# Mutating a nanobody against a CARD domain-containing protein

The target was a CARD domain-containing protein from Acanthochromis polyacanthus.

Target sequence: MSEWLLSARSQLIQGLSDVTVNQLLDRLFDQRVISGEEKDVIRAQTGADKARQLIDRVHRKGPDAVSVLKTALSEVDPFLFRNLNLTFSSGCSGGSGIWVLESILRQFDLHLALYK

Starting nanobody, numbered sequentially along the chain: QVQLQESGGGLVQAGGSLRLSCAASGNIFSENNSGWYRQAPGKEREFVAAIFRGGSTDYADSVKGRFTISRDNAKNTVYLQMNSLKPEDTAVYYCASGPEFYWGQGTQVTVSS

A model of the two together, with the target as the first chain:
Amino acid sequence: MSEWLLSARSQLIQGLSDVTVNQLLDRLFDQRVISGEEKDVIRAQTGADKARQLIDRVHRKGPDAVSVLKTALSEVDPFLFRNLNLTFSSGCSGGSGIWVLESILRQFDLHLALYK
Amino acid sequence: QVQLQESGGGLVQAGGSLRLSCAASGNIFSENNSGWYRQAPGKEREFVAAIFRGGSTDYADSVKGRFTISRDNAKNTVYLQMNSLKPEDTAVYYCASGPEFYWGQGTQVTVSS
Repeated sequence: MSEWLLSARSQLIQGLSDVTVNQLLDRLFDQRVISGEEKDVIRAQTGADKARQLIDRVHRKGPDAVSVLKTALSEVDPFLFRNLNLTFSSGCSGGSGIWVLESILRQFDLHLALYK
Repeated sequence: QVQLQESGGGLVQAGGSLRLSCAASGNIFSENNSGWYRQAPGKEREFVAAIFRGGSTDYADSVKGRFTISRDNAKNTVYLQMNSLKPEDTAVYYCASGPEFYWGQGTQVTVSS
């Protein structure tokens, strides 16, 4: 878990654009994981600090919030999501994330088709 | 609004090569993750390759060592070099890219035995 967390956090901070973070914030707000105030504070930031604030706030809210974030990520950045999934499925003992990732990959295919 | 256009598909014999291009109407590839998917008739769309904003790459196991993804930020283009093509590579190939994960129209690749 700690290796997964360190690796995933760093790759998320480097891989998320400001636009992608804003899309994730909207999904988290819609699912009531974050308040409107939390969303507005993070939306006003840029760069690595923006991504870090998103990730760290969600992490502090617990595993259900993390699950919502992972689902949202699969919808808004499927390449980054797949990369994180493969990195952790090859080297880490399973957690709730692996089961969510398999479900999300199927949703990813349907979601991309709808976006066309 | 940014649009993506795939090109470079066609008919090729097994063992041959093709280079696919994905041209963007705007400067999006330098700041965003991008990649290729493919869909064969009657099959689910599957991941082929990705190139990340930092320049690292990722490949499906079925194409590692044969396909190479690259990016030319000056031309706003992402490429997929496909070598040692096999009939099972036959599919429509789609380009996709952030920030909003724009999606292309697809280009047909047909590999004959």

All structures and binding effects here were predicted by computer, and none was measured.

## Trial 1: F52→Y

F52→Y, in the nanobody's CDR2, gave a predicted loss against the starting design. The mutation added a hydroxyl to an aromatic ring, but neither version could be placed reliably on the target, so no contact explained the difference.

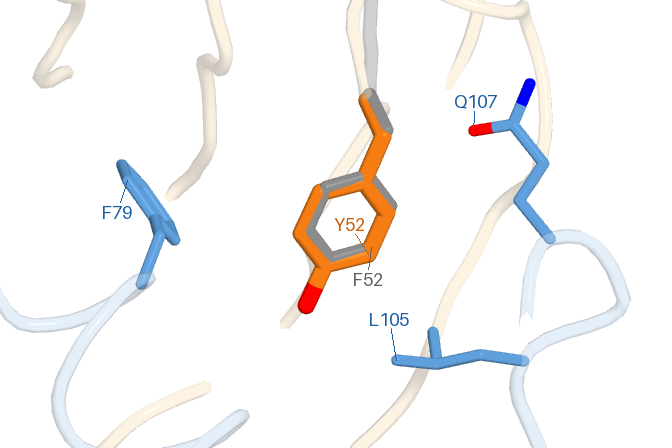
F52→Y near target F79, L105 and Q107, with the old binder laid onto the new pose; the old side chain is gray, the new one orange and target residues blue. These views use one predicted model apiece and draw its polar contacts as dashes; the discussion ignores those that don't recur across predictions.

## Trial 2: A96→W

A predicted loss followed A96→W in CDR3. Tryptophan needs far more room than alanine, but with the binding position uncertain before and after, crowding was only a guess. The starting design remained the running best.

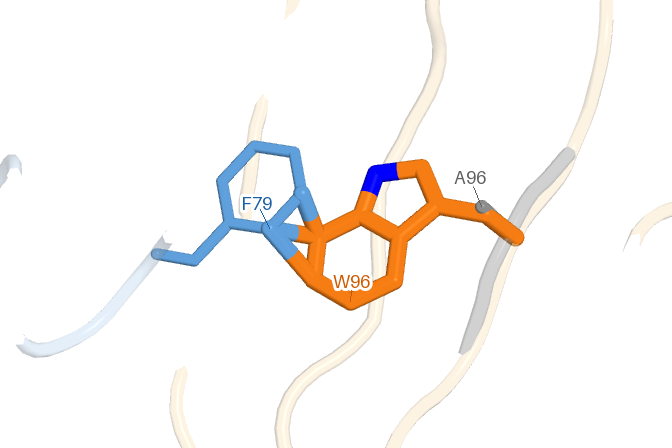
A96→W beside target F79, with the old binder laid onto the new pose.

## Trial 3: F101→V

Swapping a CDR3 ring for a short branched side chain, F101→V, produced a predicted loss. Valine offers less hydrophobic surface, though again there were no trustworthy contacts to compare.

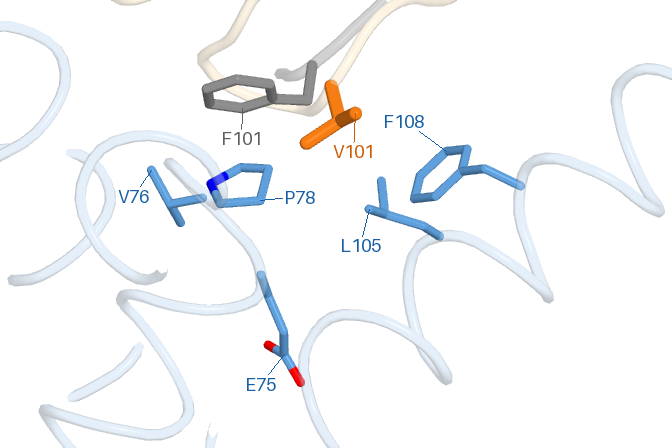
F101→V near target V76, P78 and F108, with the old binder laid onto the new pose.

## Trial 4: S56→R

S56→R in CDR2 brought a predicted gain and became the running best. With serine the nanobody had no well-defined placement. With arginine it had one, in which R56 lay against target Q11 and hydrogen-bonded to both Q11 and N83.

Arginine is long and carries several hydrogen-bond donors. It probably helped by spanning these two helical amide side chains, which serine would be too short to do.

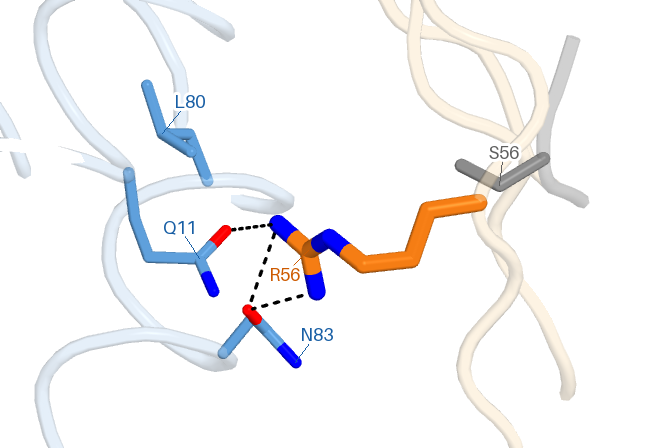
S56→R with target Q11, L80 and N83.

## Trial 5: F52→S

For F52→S in CDR2, the result was a large predicted loss. In the running best, the phenylalanine rested against target F79, L80 and N83, and with serine the complex became uncertain. A small polar side chain presumably could not cover this largely hydrophobic stretch of helix.

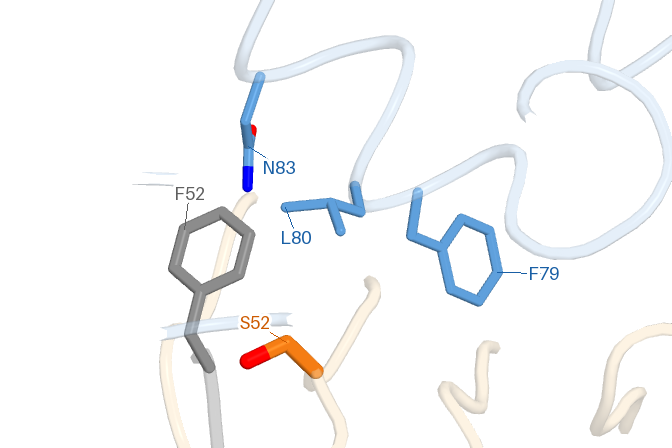
F52→S with target F79, L80 and N83.

## Trial 6: N33→Y

N33→Y in CDR1 led to a large predicted loss. The asparagine had sat against target D77, hydrogen-bonding to it and to the backbone of target G15. The tyrosine variant could not be docked convincingly, which suggested that a bulky ring did not fit this close polar site.

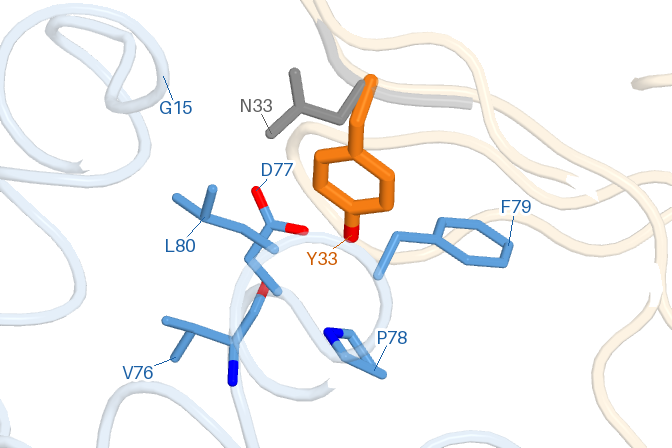
N33→Y near target G15, D77 and F79, with the variant laid onto the earlier design's pose.

## Trial 7: R53→Q

A large predicted loss came with R53→Q in CDR2. The arginine had run along target G15, L16 and S17, where a helix gives way to a loop, and hydrogen-bonded to the backbone of Q14 and L16.

Glutamine left no dependable binding arrangement. Although it can donate hydrogen bonds, it may have lacked the reach or positive charge that suited these backbone carbonyls.

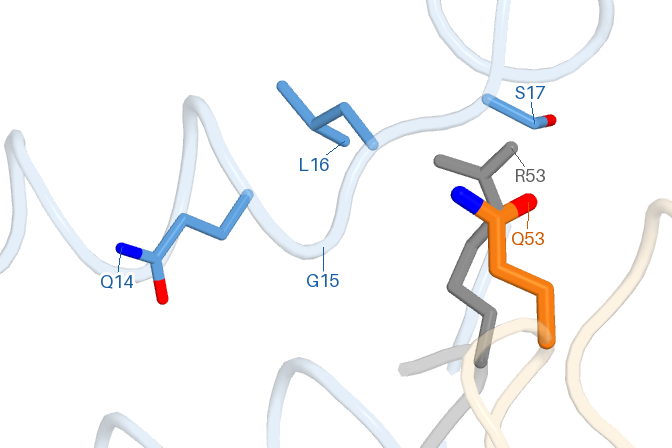
R53→Q with target Q14, G15, L16 and S17.

## Trial 8: E100→Y

E100→Y in CDR3 earned a predicted gain and joined R56 in the running best. Glutamate had only grazed target Q23, whereas tyrosine settled against both V19 and Q23. The benefit could have come from fuller contact with this helix, from removing a charge that had no clear partner, or from both.

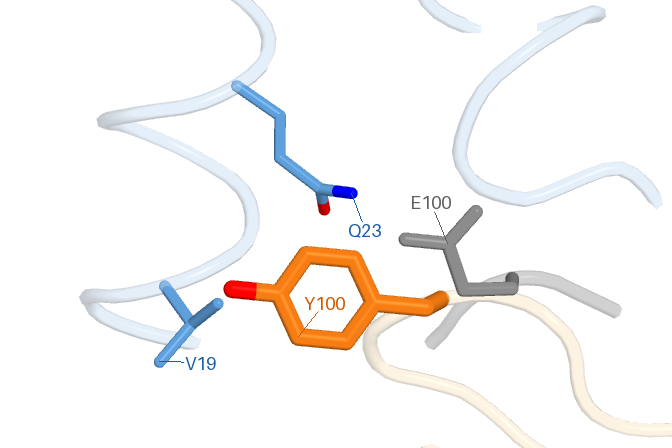
E100→Y with target V19 and Q23.

## Trial 9: P99→Y

Next door in CDR3, P99→Y caused a large predicted loss. Proline had leaned on target V19 while its backbone hydrogen-bonded to target Q23, and the tyrosine variant had no credible placement. Proline may have held the loop in a useful shape, or tyrosine may simply have been too big.

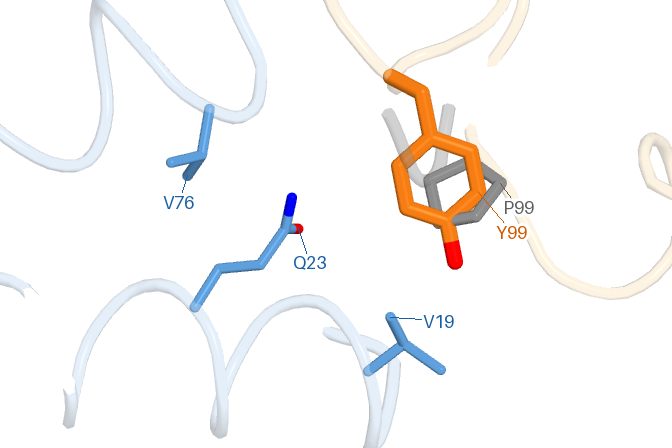
P99→Y near target V19, Q23 and V76, with the variant laid onto the earlier design's pose.

## Trial 10: G98→V

G98→V in CDR3 left predicted binding about level and was not kept. Glycine had made no consistent contact, while valine reached target D77, P78 and F79.

Elsewhere, nanobody P99 traded its backbone hydrogen bond to target Q23 for a nonbonded contact, Y100 lost touch with Q23, and framework R45 came away from target F108. The new contacts apparently just offset those given up.

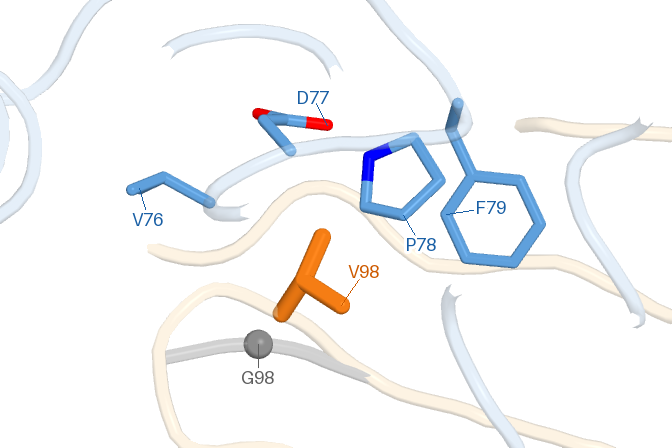
G98→V with target D77, P78 and F79, with the old binder laid onto the new pose.

## Trial 11: D58→H

The CDR2 mutation D58→H resulted in a large predicted loss. Aspartate had formed a salt bridge with target R82 and a hydrogen bond with N83. With histidine the nanobody's position was no longer clear, most likely because a bulkier, mostly neutral ring could not replace that charge pair.

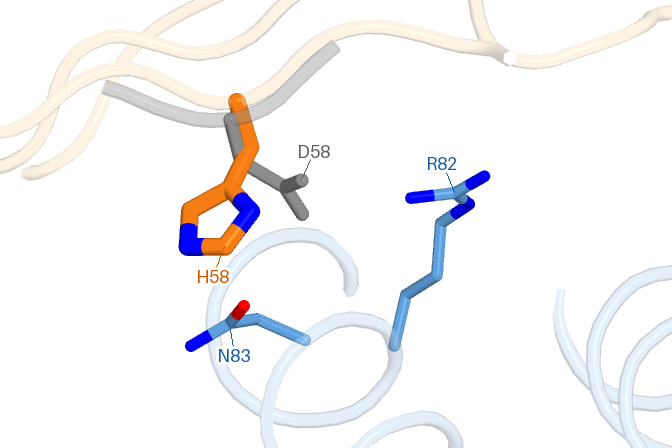
D58→H with target R82 and N83.

## Trial 12: N33→S

With N33→S in CDR1 there was a predicted gain, and S33 was carried forward alongside R56 and Y100. Serine kept the hydrogen bond to target D77 and picked up contact with F79. The bond to the target's G15 backbone disappeared, as did nanobody R53's hydrogen bond and contact with target L16.

The design thus improved despite losing hydrogen bonds. Taken with the tyrosine result, this suggested that position 33 suited a small donor that could serve D77 while fitting closely beside F79.

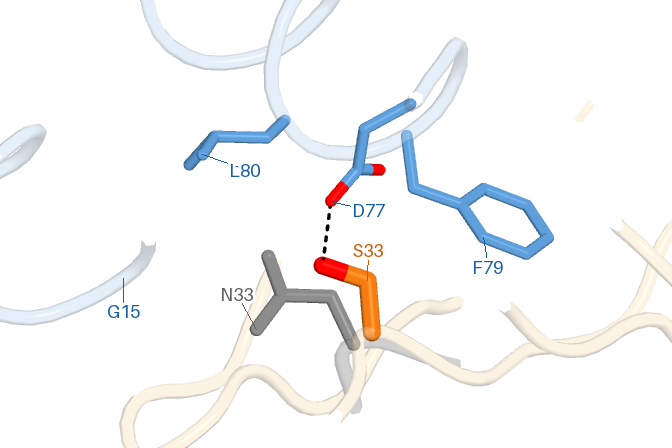
N33→S with target G15, D77 and F79.

## Trial 13: G35→I

G35→I, at the end of CDR1, showed a large predicted loss. Glycine had been just within reach of target F79, and isoleucine left the complex poorly defined. The slight contact may have marked space that F79 needed, which a branched side chain would fill.

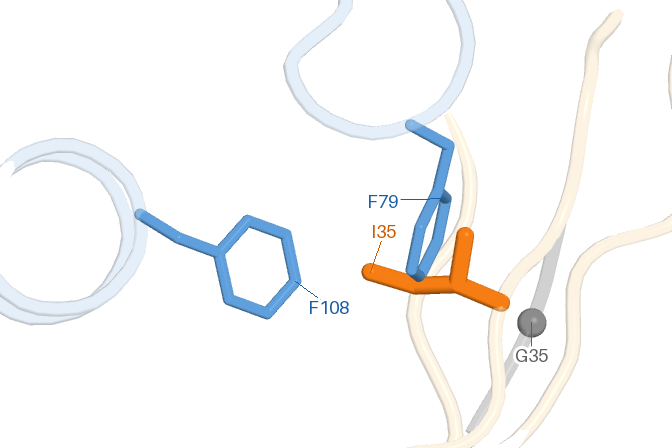
G35→I near target F79 and F108, with the variant laid onto the earlier design's pose.

## Trial 14: Y100→N

Y100→N in CDR3 made no appreciable predicted difference, so tyrosine stayed. In this running best, the ring's only steady partner was target Q23. Asparagine hydrogen-bonded to Q23 instead and added a bond from its backbone to target H111. An aromatic ring therefore seemed unnecessary here, since either uncharged side chain could engage Q23.

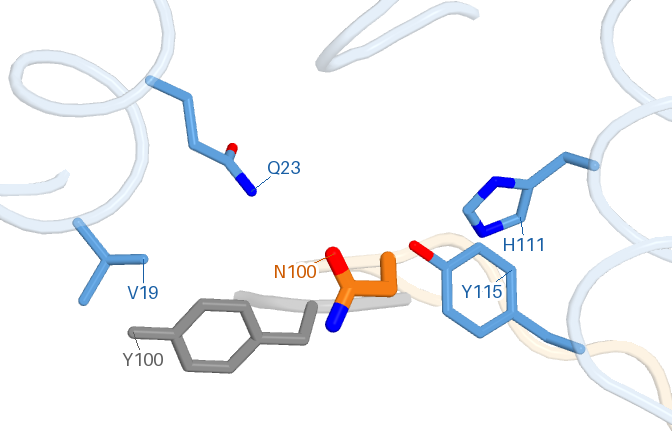
Y100→N with target V19, Q23 and H111.

## Trial 15: G35→A

Adding one methyl group in CDR1 through G35→A gave a large predicted loss. Glycine's glancing contact with target F79 gave way to an unreliable placement, as it had with isoleucine. Either there was no room for even a small side chain, or the nanobody needed glycine's backbone freedom here.

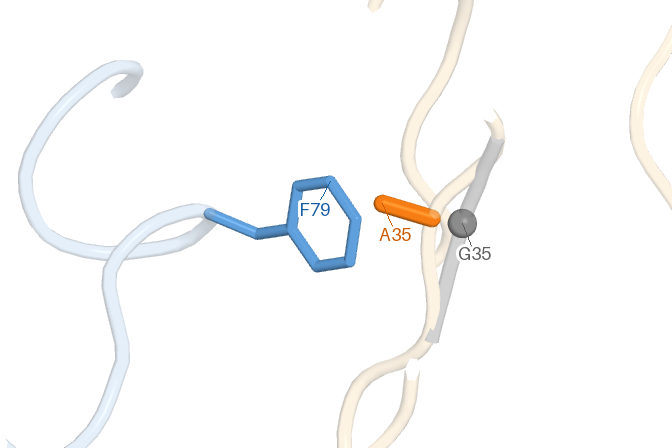
G35→A beside target F79, with the variant laid onto the earlier design's pose.

## Trial 16: R53→D

Reversing a CDR2 charge with R53→D produced a large predicted loss. Arginine had still been hydrogen-bonding to the target's Q14 backbone and lying along G15 and S17. The aspartate variant found no convincing position.

A carboxylate cannot donate to a backbone carbonyl. Since neutral glutamine had also fared badly, the likelier common cause was the absence of arginine's long, positive side chain.

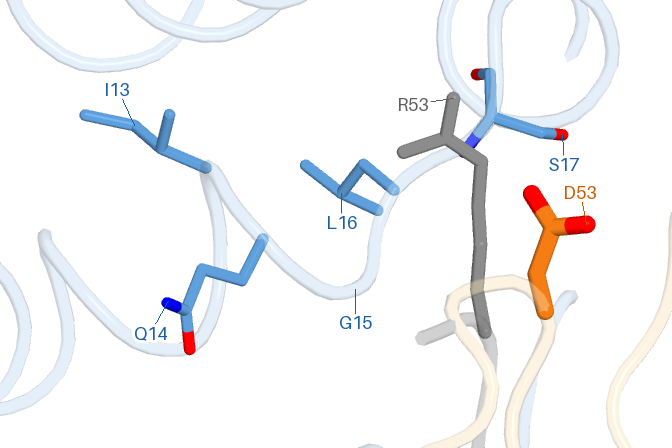
R53→D with target Q14, G15 and S17.

## Trial 17: F52→Y

Made this time on the running best with S33, R56 and Y100, F52→Y registered a predicted loss. Tyrosine kept phenylalanine's contacts with target F79, L80 and N83 and added a hydrogen bond to the F79 backbone, but nanobody D58 fitted less closely against N83.

The extra bond may not have repaid the cost of accommodating a hydroxyl. With serine's larger loss, this pointed to a preference for a plain hydrophobic ring at this CDR2 site.

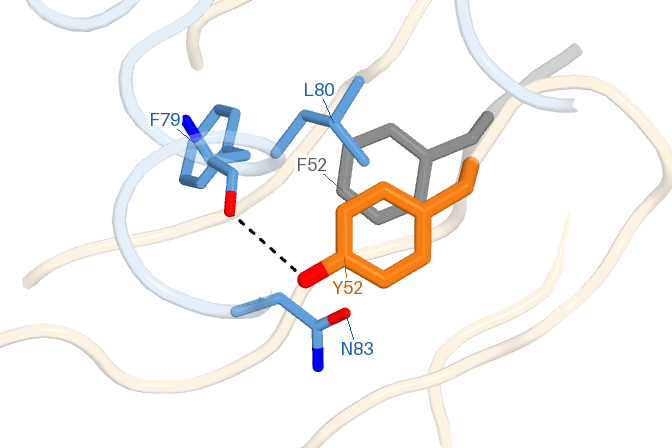
F52→Y with target F79, L80 and N83.

## Trial 18: R56→Y

R56→Y in CDR2 came out as a predicted loss and was dropped. Arginine's hydrogen bonds to target Q11 and N83 were replaced by faint contacts with Q11, L80 and N83. Size alone was evidently not enough, as the rigid ring did not reproduce the polar bridge.

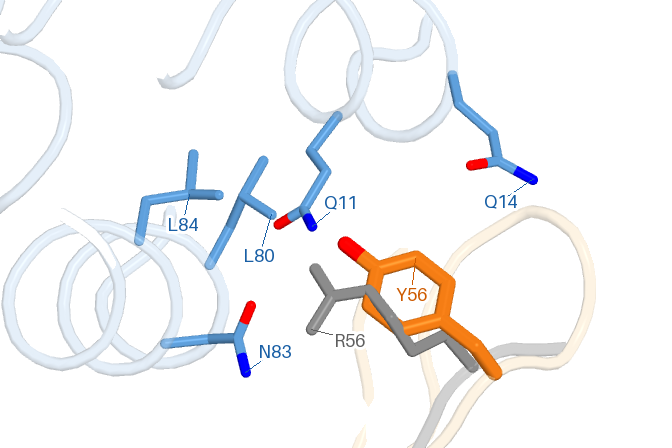
R56→Y with target Q11, L80 and N83.

## What this target wants from a binder

The best design overall combined N33→S, S56→R and E100→Y. It showed a large predicted gain over the start, with moderate confidence in its modelled interface.

Final sequence: QVQLQESGGGLVQAGGSLRLSCAASGNIFSENSSGWYRQAPGKEREFVAAIFRGGRTDYADSVKGRFTISRDNAKNTVYLQMNSLKPEDTAVYYCASGPYFYWGQGTQVTVSS

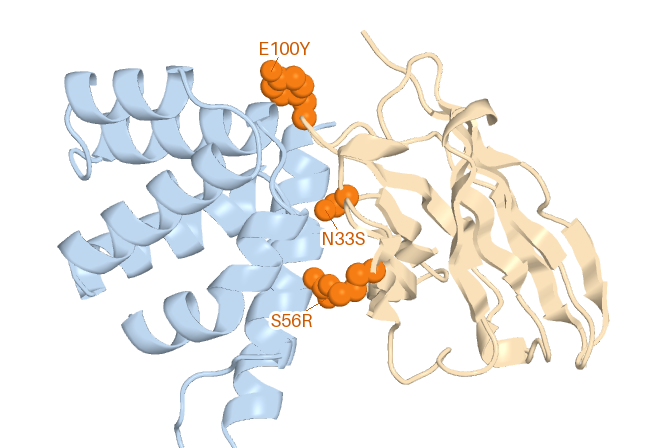
The whole final complex, with the target in pale blue, the binder in pale orange and the side chains that differ from the start as orange spheres.

The predictions favored a close, mostly hydrophobic surround for target F79, supplied by nanobody S33, F47, A50, F52, A96 and F101. Phenylalanine did best at 52, a small hydrogen-bond donor to target D77 at 33, and glycine at 35. Framework Y37 also met target F108, although it was never varied.

Around that center, they favored specific polar partners in CDR2: arginine at 53 for the target's Q14 backbone, arginine at 56 to bridge target Q11 and N83, and aspartate at 58 for target R82 and N83. In CDR3, they favored proline at 99 against target V19 and an uncharged residue at 100, tyrosine or asparagine, facing Q23.

The changes to avoid, by these predictions, were any side chain at 35, a bulky ring at 33 or 99, a hydroxyl at 52, and removal of the charged residues at 53, 56 or 58. Extra contacts were a poor guide on their own, as valine at 98 and tyrosine at 52 each added some and disturbed others without a predicted gain.